The target is an archaeal 2,3,4,5-tetrahydropyridine-2,6-dicarboxylate N-acetyltransferase.

Target sequence: MFLRNLKIIKSSPGKSSAAWTKKKSIPRVLYNWFLARLADMFPFAQQKQFFYRAMGIKIGKNVQILPQVFLDIFFPELITIEDNVVIGMDAFLSCHEFNPTEFRYGPITIKKNALIGARAFVLPGVVIGENSLVGAMTVVHSDVPANTLAFGSPMQFKKLSK

Starting binder: MEKLFSYTAPSGNYTVTGYRKDDILYVEIYSADNDPIYNLRLDPDDDEEAVLERAGPVSGRILRPVRSGFTVDAETDEDGDIVILRVSR

Predicted structure:
């Protein structure tokens, strides 16, 4: 059983994309947006992670975040990236989503030593277990157990050797 | 701490327990080995819905209005395993 952990703000039809304003100020989201744009100017360096930490993203030691990674601007403080994690180019980590009547948000935790493949898409409310590998272009729509390869569409799991 | 409800999946693979502590509502899912695997929390002032969910077909529903003014609404698959668990006030 692999469930996403979410909070849901209900709204009238057509207003769900703005419901985040109940939880975040507009200036804070603009601040986060600006910092994310600054981080994008640096292809790979400690300067990039300085801006991400200023947004509120929790980043451990020896983390590598490759170019063009999207990190959520609404709830960056809900992102935790533990030690030795590698996040591949163009990966997309979103702590929010919405449909016509619901704004939905939740934390993303990437446990130590995990690898997020290039262009992987991580949905809100998931935990990626330690030592796990998310294959390139995988949509992560549930928790990934520790020591596990997540790949394919629909997402499938294969235990990694030790 | 006030225990409000417990649901054990027919598979025996997990148990869902709801309880209240210091006016905070907790809903926790435990494995068969009694290890916690998921939790939901509603603070006294939360007007949001807390949800645990996955993709999958729904064939059953467990709706439990519980004491202390909140609702647990669970949708299950044909094996009785949770697909969507919603908790709100």

All structures and binding outcomes here are computational predictions, and none has been measured.

Problem: Binder E48, in a loop, lies against target K7, forms a salt bridge with K23 and hydrogen bonds to Y105. Binder V51 pairs its strand backbone with target L6 and touches I8. What does E48Y/V51A do?

Solution: The mutant is predicted to be strongly deleterious, with no reliable binding mode, so the starting design remains the parent. Losing the negative charge beside target K23 may be responsible, but the substitutions are not tested separately.

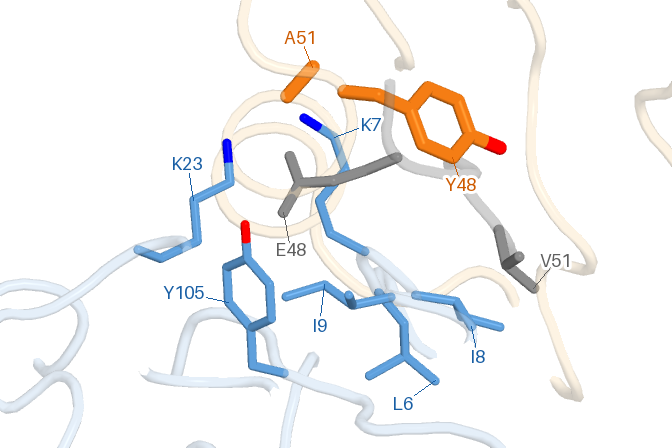
E48Y/V51A overlaid on the parent's pose near target L6, I8, K23 and Y105, with old side chains gray, new ones orange and target residues blue. In every panel, a dashed line is a polar contact in that particular model; the description keeps to bonds found in a majority of the models.

Problem: Binder E78 sits in a loop and makes no lasting contact with the target. How does E78A fare?

Solution: It is a better predicted binder and becomes the parent. A78 also stays clear of the target, and binder Y38 loses its hydrogen bond to the backbone of target M1. The contacts do not explain the gain.

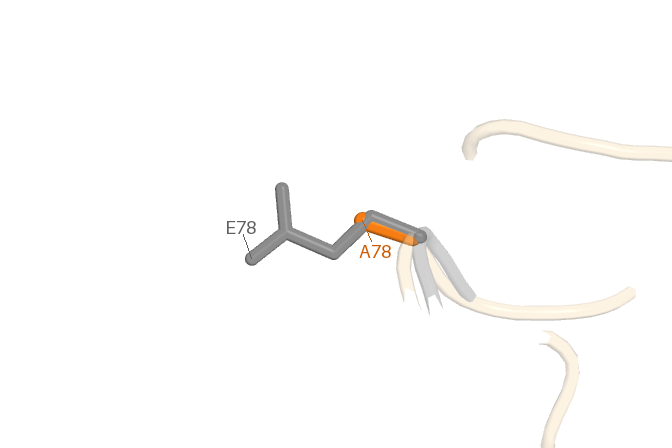
E78A, with no target residue close enough to draw.

Problem: Binder E49 pairs its backbone with target I8, but its charge lies near the similarly charged target E102. Binder A55, in a loop, only grazes target H141. What follows from E49D/A55Y?

Solution: The modelled interaction gets stronger, and both substitutions are kept. D49 retains the backbone pairing and forms a salt bridge with target K10, while Y55 rests against H141. Binder R86 gains a salt bridge to target E102, though it also nears the positive R104. Binder D47 loses its bridge to target K23, and binder E48 leaves target K7. The shorter acid may fit the local charges better and the ring may add useful surface, but their shares are unknown.

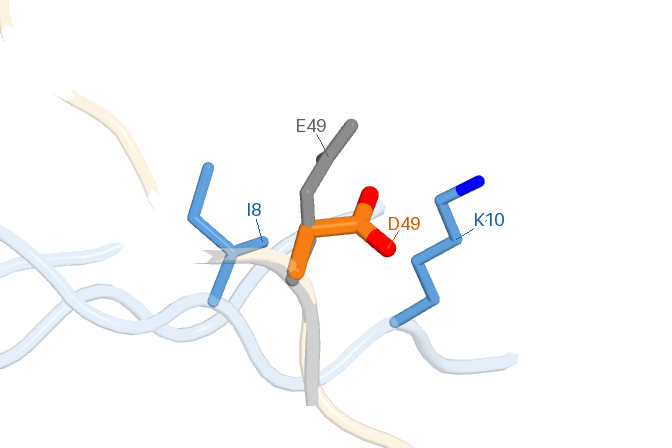
E49D with target I8 and K10.

Problem: Binder E48 now touches target I9 and still bonds with K23 and Y105. Binder R86, on a strand, pairs with target E102 close to R104. What is the effect of E48I/R86E?

Solution: The pair is predicted to be severely damaging, leaving no convincing complex, and is discarded. Isoleucine cannot form a salt bridge with target K23, and a glutamate at 86 would face another acid in target E102. Either could account for the loss.

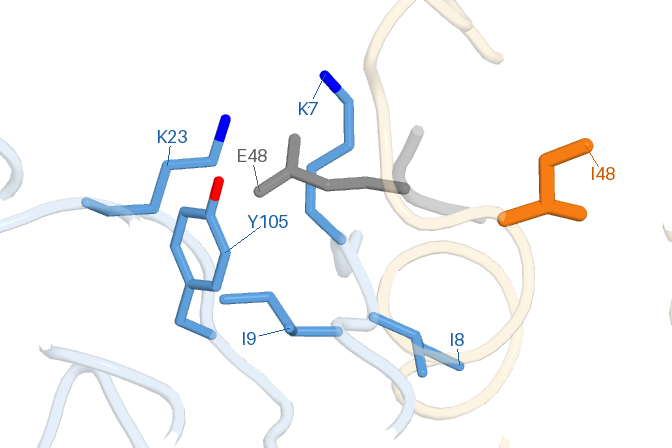
E48I overlaid on the parent's pose near target I9, K23 and Y105.

Problem: Binder L52, on the strand that pairs with the target, nestles against target L3 and N5. What happens with L52E?

Solution: This is a far poorer predicted binder with no dependable placement, and the parent stays. Leucine probably supplies nonpolar packing beside target L3, where a carboxylate would be costly to shield from water.

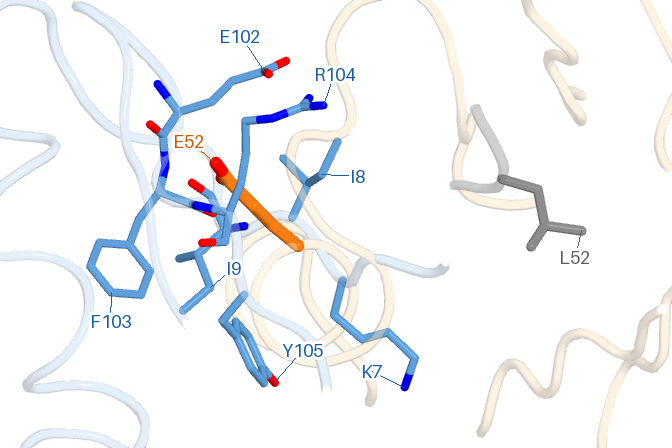
L52E overlaid on the parent's pose, with target K7, I8, I9, E102, R104 and Y105.

Problem: Binder R86 lies near both an opposite charge, target E102, and a like one, target R104. How does R86I affect the design?

Solution: The substitution is predicted to be very harmful and is dropped, as the model no longer settles on a binding mode. The attraction to E102 seems to outweigh any repulsion from R104. This loss could also suffice to explain the result of E48I/R86E.

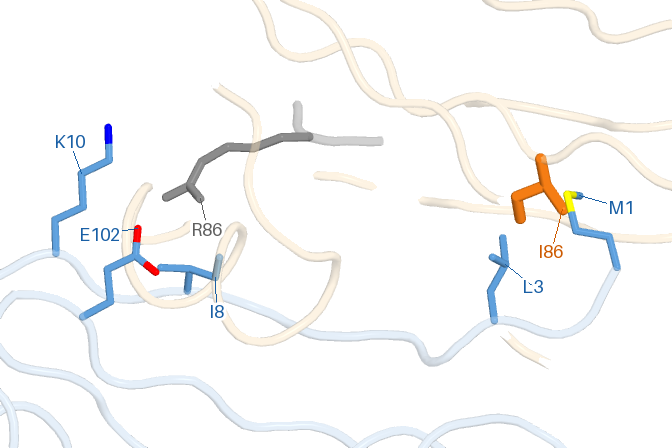
R86I overlaid on the parent's pose near target I8, K10 and E102.

Problem: Binder E53 pairs its backbone with target R4, touches L6 and forms salt bridges with R4 and R104, near the acidic E97. What does E53Y bring?

Solution: The modelled interaction gets much weaker, with no trustworthy arrangement of the chains, so E53 stays. Tyrosine could in principle keep the backbone pairing, which suggests that the target arginines need a negative partner here or that the ring is too bulky.

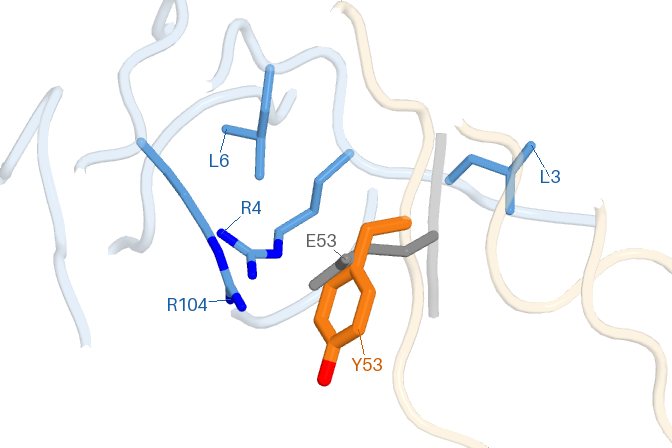
E53Y with target L3, R4, L6 and R104.

Problem: Binder L40, on a strand, just brushes target N5. Binder L52 contacts target L3 and N5, and binder R86 pairs with target E102. How does L40M/L52I/R86Y perform?

Solution: The combination is predicted to be highly deleterious, yields no credible complex and is set aside. Removing R86 again is a plausible cause, so little can be concluded about the milder substitutions at 40 and 52.

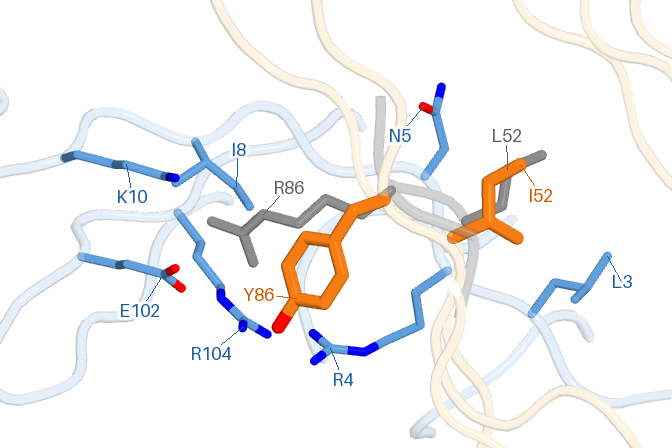
R86Y and L52I with target L3, N5, E102 and R104.

Problem: Binder L42 is a strand residue with no persistent target contact. What comes of L42W?

Solution: It is predicted to be neutral, and the parent is unchanged. W42 makes only glancing contact with target K7, while binder D46 loses its salt bridge to that lysine. The large ring appears to add too little to give a net gain.

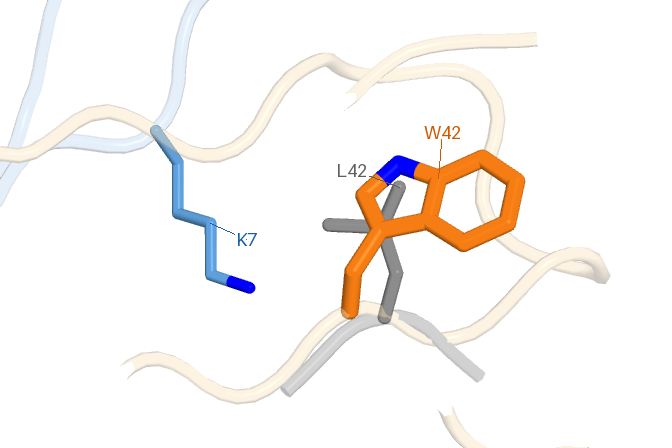
L42W with target K7.

Problem: Binder I29, within a strand, lies against target M1. What is expected of I29P?

Solution: The mutant is a poorer predicted binder and is not kept. P29 has no lasting target contact. Binder Y38 shifts its packing from target D143 toward N5, and binder A50 leaves target K7, while binder D46 and E48 reach target K23 and I8, respectively. Proline lacks a backbone amide hydrogen, so it may distort the strand as well as give up the M1 contact.

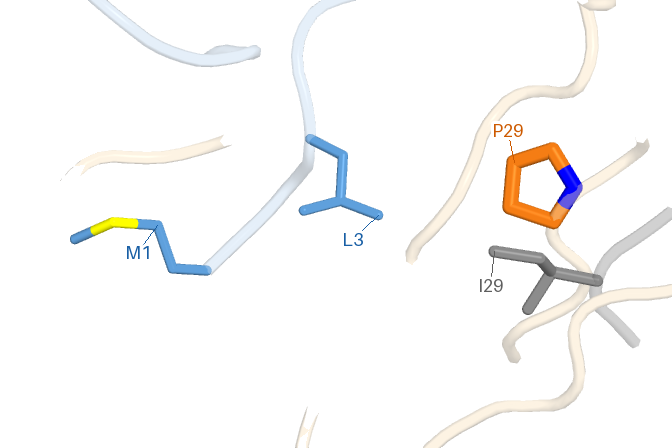
I29P with target M1 and L3.

Problem: Binder Y38, on a strand, touches target L3 and D143, hydrogen bonding to the former's backbone and to the latter. Binder D49 and R86 form salt bridges with target K10 and E102, respectively. What does Y38R/D49N/R86L do?

Solution: It is predicted to be severely damaging and is discarded, with no reliable docking left. The mutant gives up an aromatic ring and the charges facing K10 and E102. Given R86I, the missing arginine could be enough, and the other substitutions cannot be judged.

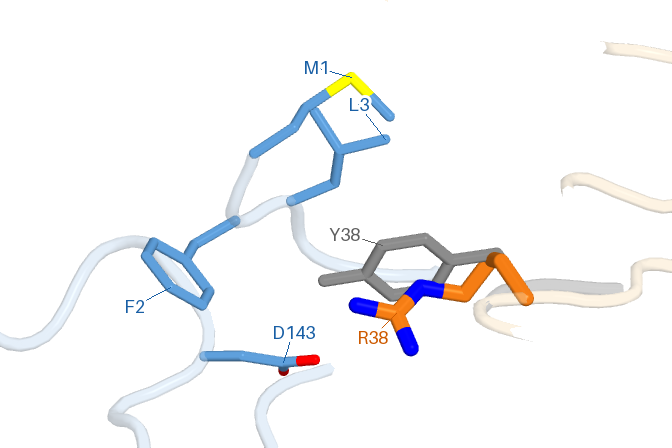
Y38R overlaid on the parent's pose near target M1, F2, L3 and D143.

Problem: Binder E48 touches target I9 and bonds with K23 and Y105. Binder V51 pairs with target L6 and touches I8, while binder I82, in a loop, skims target M1 and L3. How does E48D/V51A/I82L fare?

Solution: The trio is predicted to be advantageous and becomes the parent. D48 keeps the bonds to target K23 and Y105 and now touches I8. A51 keeps its backbone pairing but leaves I8, and L82 remains peripheral. Binder R86 also meets target I8, binder D46 gains a bridge to target K23, and binder A50 loses touch with target K7.

Smaller side chains may let neighbors settle around I8, though no single substitution can take the credit. Since alanine at 51 is acceptable here, E48Y becomes the likelier cause of the earlier E48Y/V51A result.

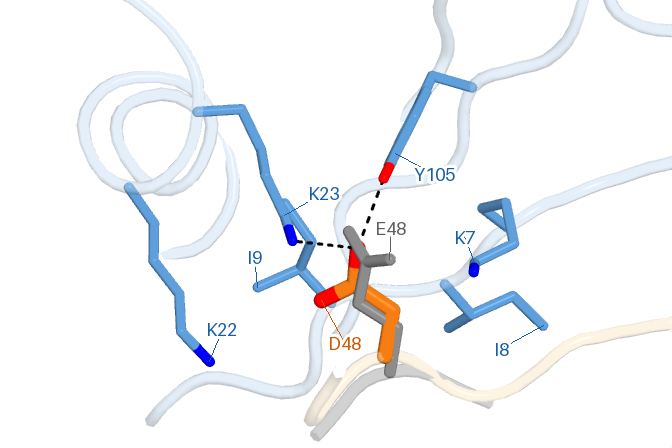
E48D with target I8, K22, K23 and Y105.

Problem: Binder D49 pairs its backbone with target I8 and its charge with target K10. What happens when D49E restores the starting residue?

Solution: The modelled interaction gets weaker, so D49 stays. E49 keeps both interactions and lies along K10, but it again approaches target E102. Binder D48 loses contact with target I8, while binder A50 regains target K7. The extra methylene probably carries the charge too close to E102, supporting a role for E49D in the earlier gain.

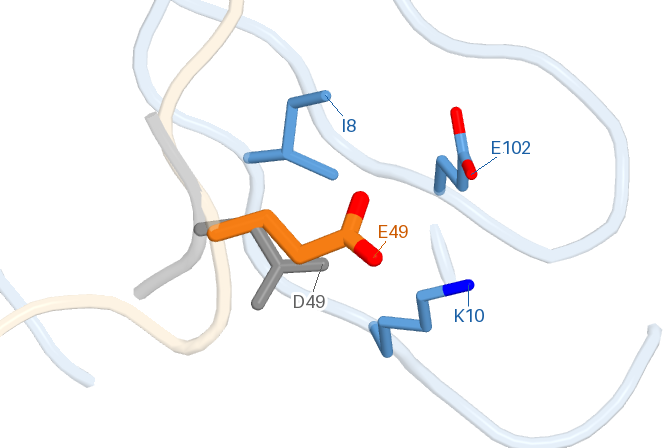
D49E with target I8, K10 and E102.

Problem: Binder Y38 contacts and hydrogen bonds to target L3 and D143, while binder L52 sits against target L3 and N5. What is the effect of Y38I/L52E?

Solution: The mutant is a much poorer predicted binder, lacks a convincing binding mode and is dropped. L52E caused a similar loss alone, so the cost of removing the tyrosine's ring and hydroxyl remains uncertain.

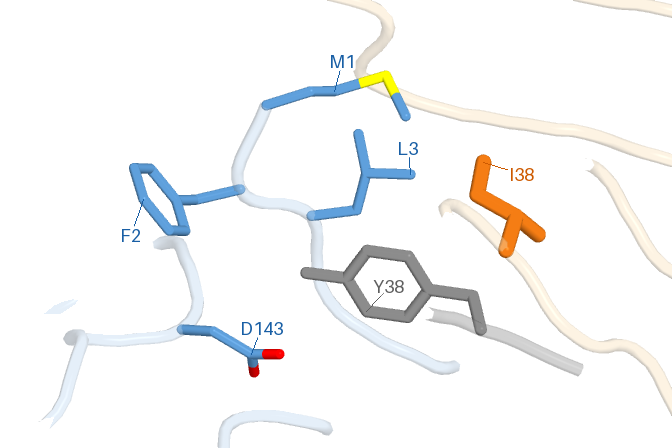
Y38I overlaid on the parent's pose near target M1, F2, L3 and D143.

Problem: Next to binder L52, with its contacts to target L3 and N5, binder E53 pairs its backbone with target R4, touches L6 and forms a salt bridge with R104. What follows from L52G/E53D?

Solution: These substitutions are predicted to be very harmful together, giving no dependable complex, and the parent stands. Glycine removes the nonpolar side chain and may loosen the strand, while aspartate may fall short of R104. Their effects cannot be separated.

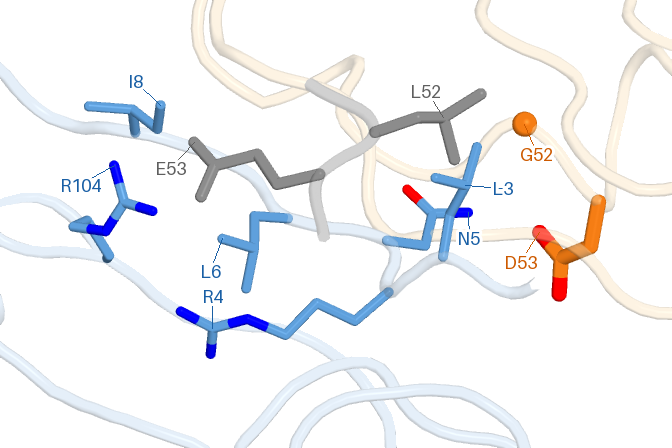
L52G/E53D overlaid on the parent's pose near target L3, R4, N5, L6 and R104.

Problem: Binder D46, in a loop, forms salt bridges with target K7 and K23. How does D46V perform?

Solution: It is predicted to be strongly deleterious and is not adopted. V46 makes no lasting target contact, the binder shifts position, and binder D48 and R86 both lose touch with target I8. The aspartate probably holds the loop against the lysines and helps align its neighbors.

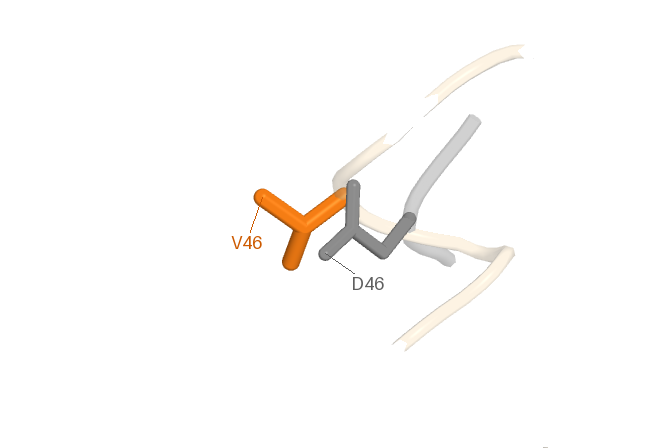
D46V, with the parent laid onto the mutant's pose and no target residue close enough to draw.

The best design carries E48D/E49D/V51A/A55Y/E78A/I82L and is a far better predicted binder than the start, with a confidently modelled interface.

Final binder: MEKLFSYTAPSGNYTVTGYRKDDILYVEIYSADNDPIYNLRLDPDDDDDAALERYGPVSGRILRPVRSGFTVDAETDADGDLVILRVSR

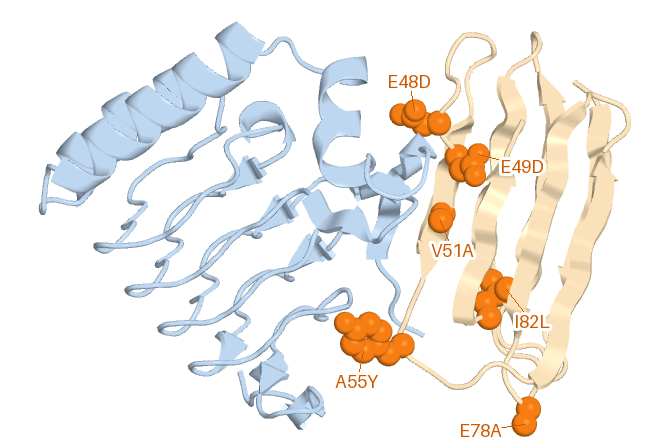
The whole final complex, with the target pale blue, the binder pale orange and side chains that differ from the start as orange spheres.

The predictions favor a binder strand whose backbone pairs with target R4, L6 and I8 through binder positions 53, 51 and 49, surrounded by complementary charges. Acids at binder 46 to 49 meet target K7, K10, K22 and K23. Aspartate is preferred to glutamate at 49 and also suits 48, while 51 can be small. Binder E53 serves target R104, and binder R86 serves target E102.

Around target M1 and L3, the favored surface is nonpolar or aromatic, built from binder Y14, I29, Y38 and L52. Binder Y38 also hydrogen bonds to target D143 and binder Y55 covers target H141, although neither is tested alone. The predictions argue against removing the charge at binder 46, 53 or 86, and probably 48, and against an acid at 52 or a proline at 29.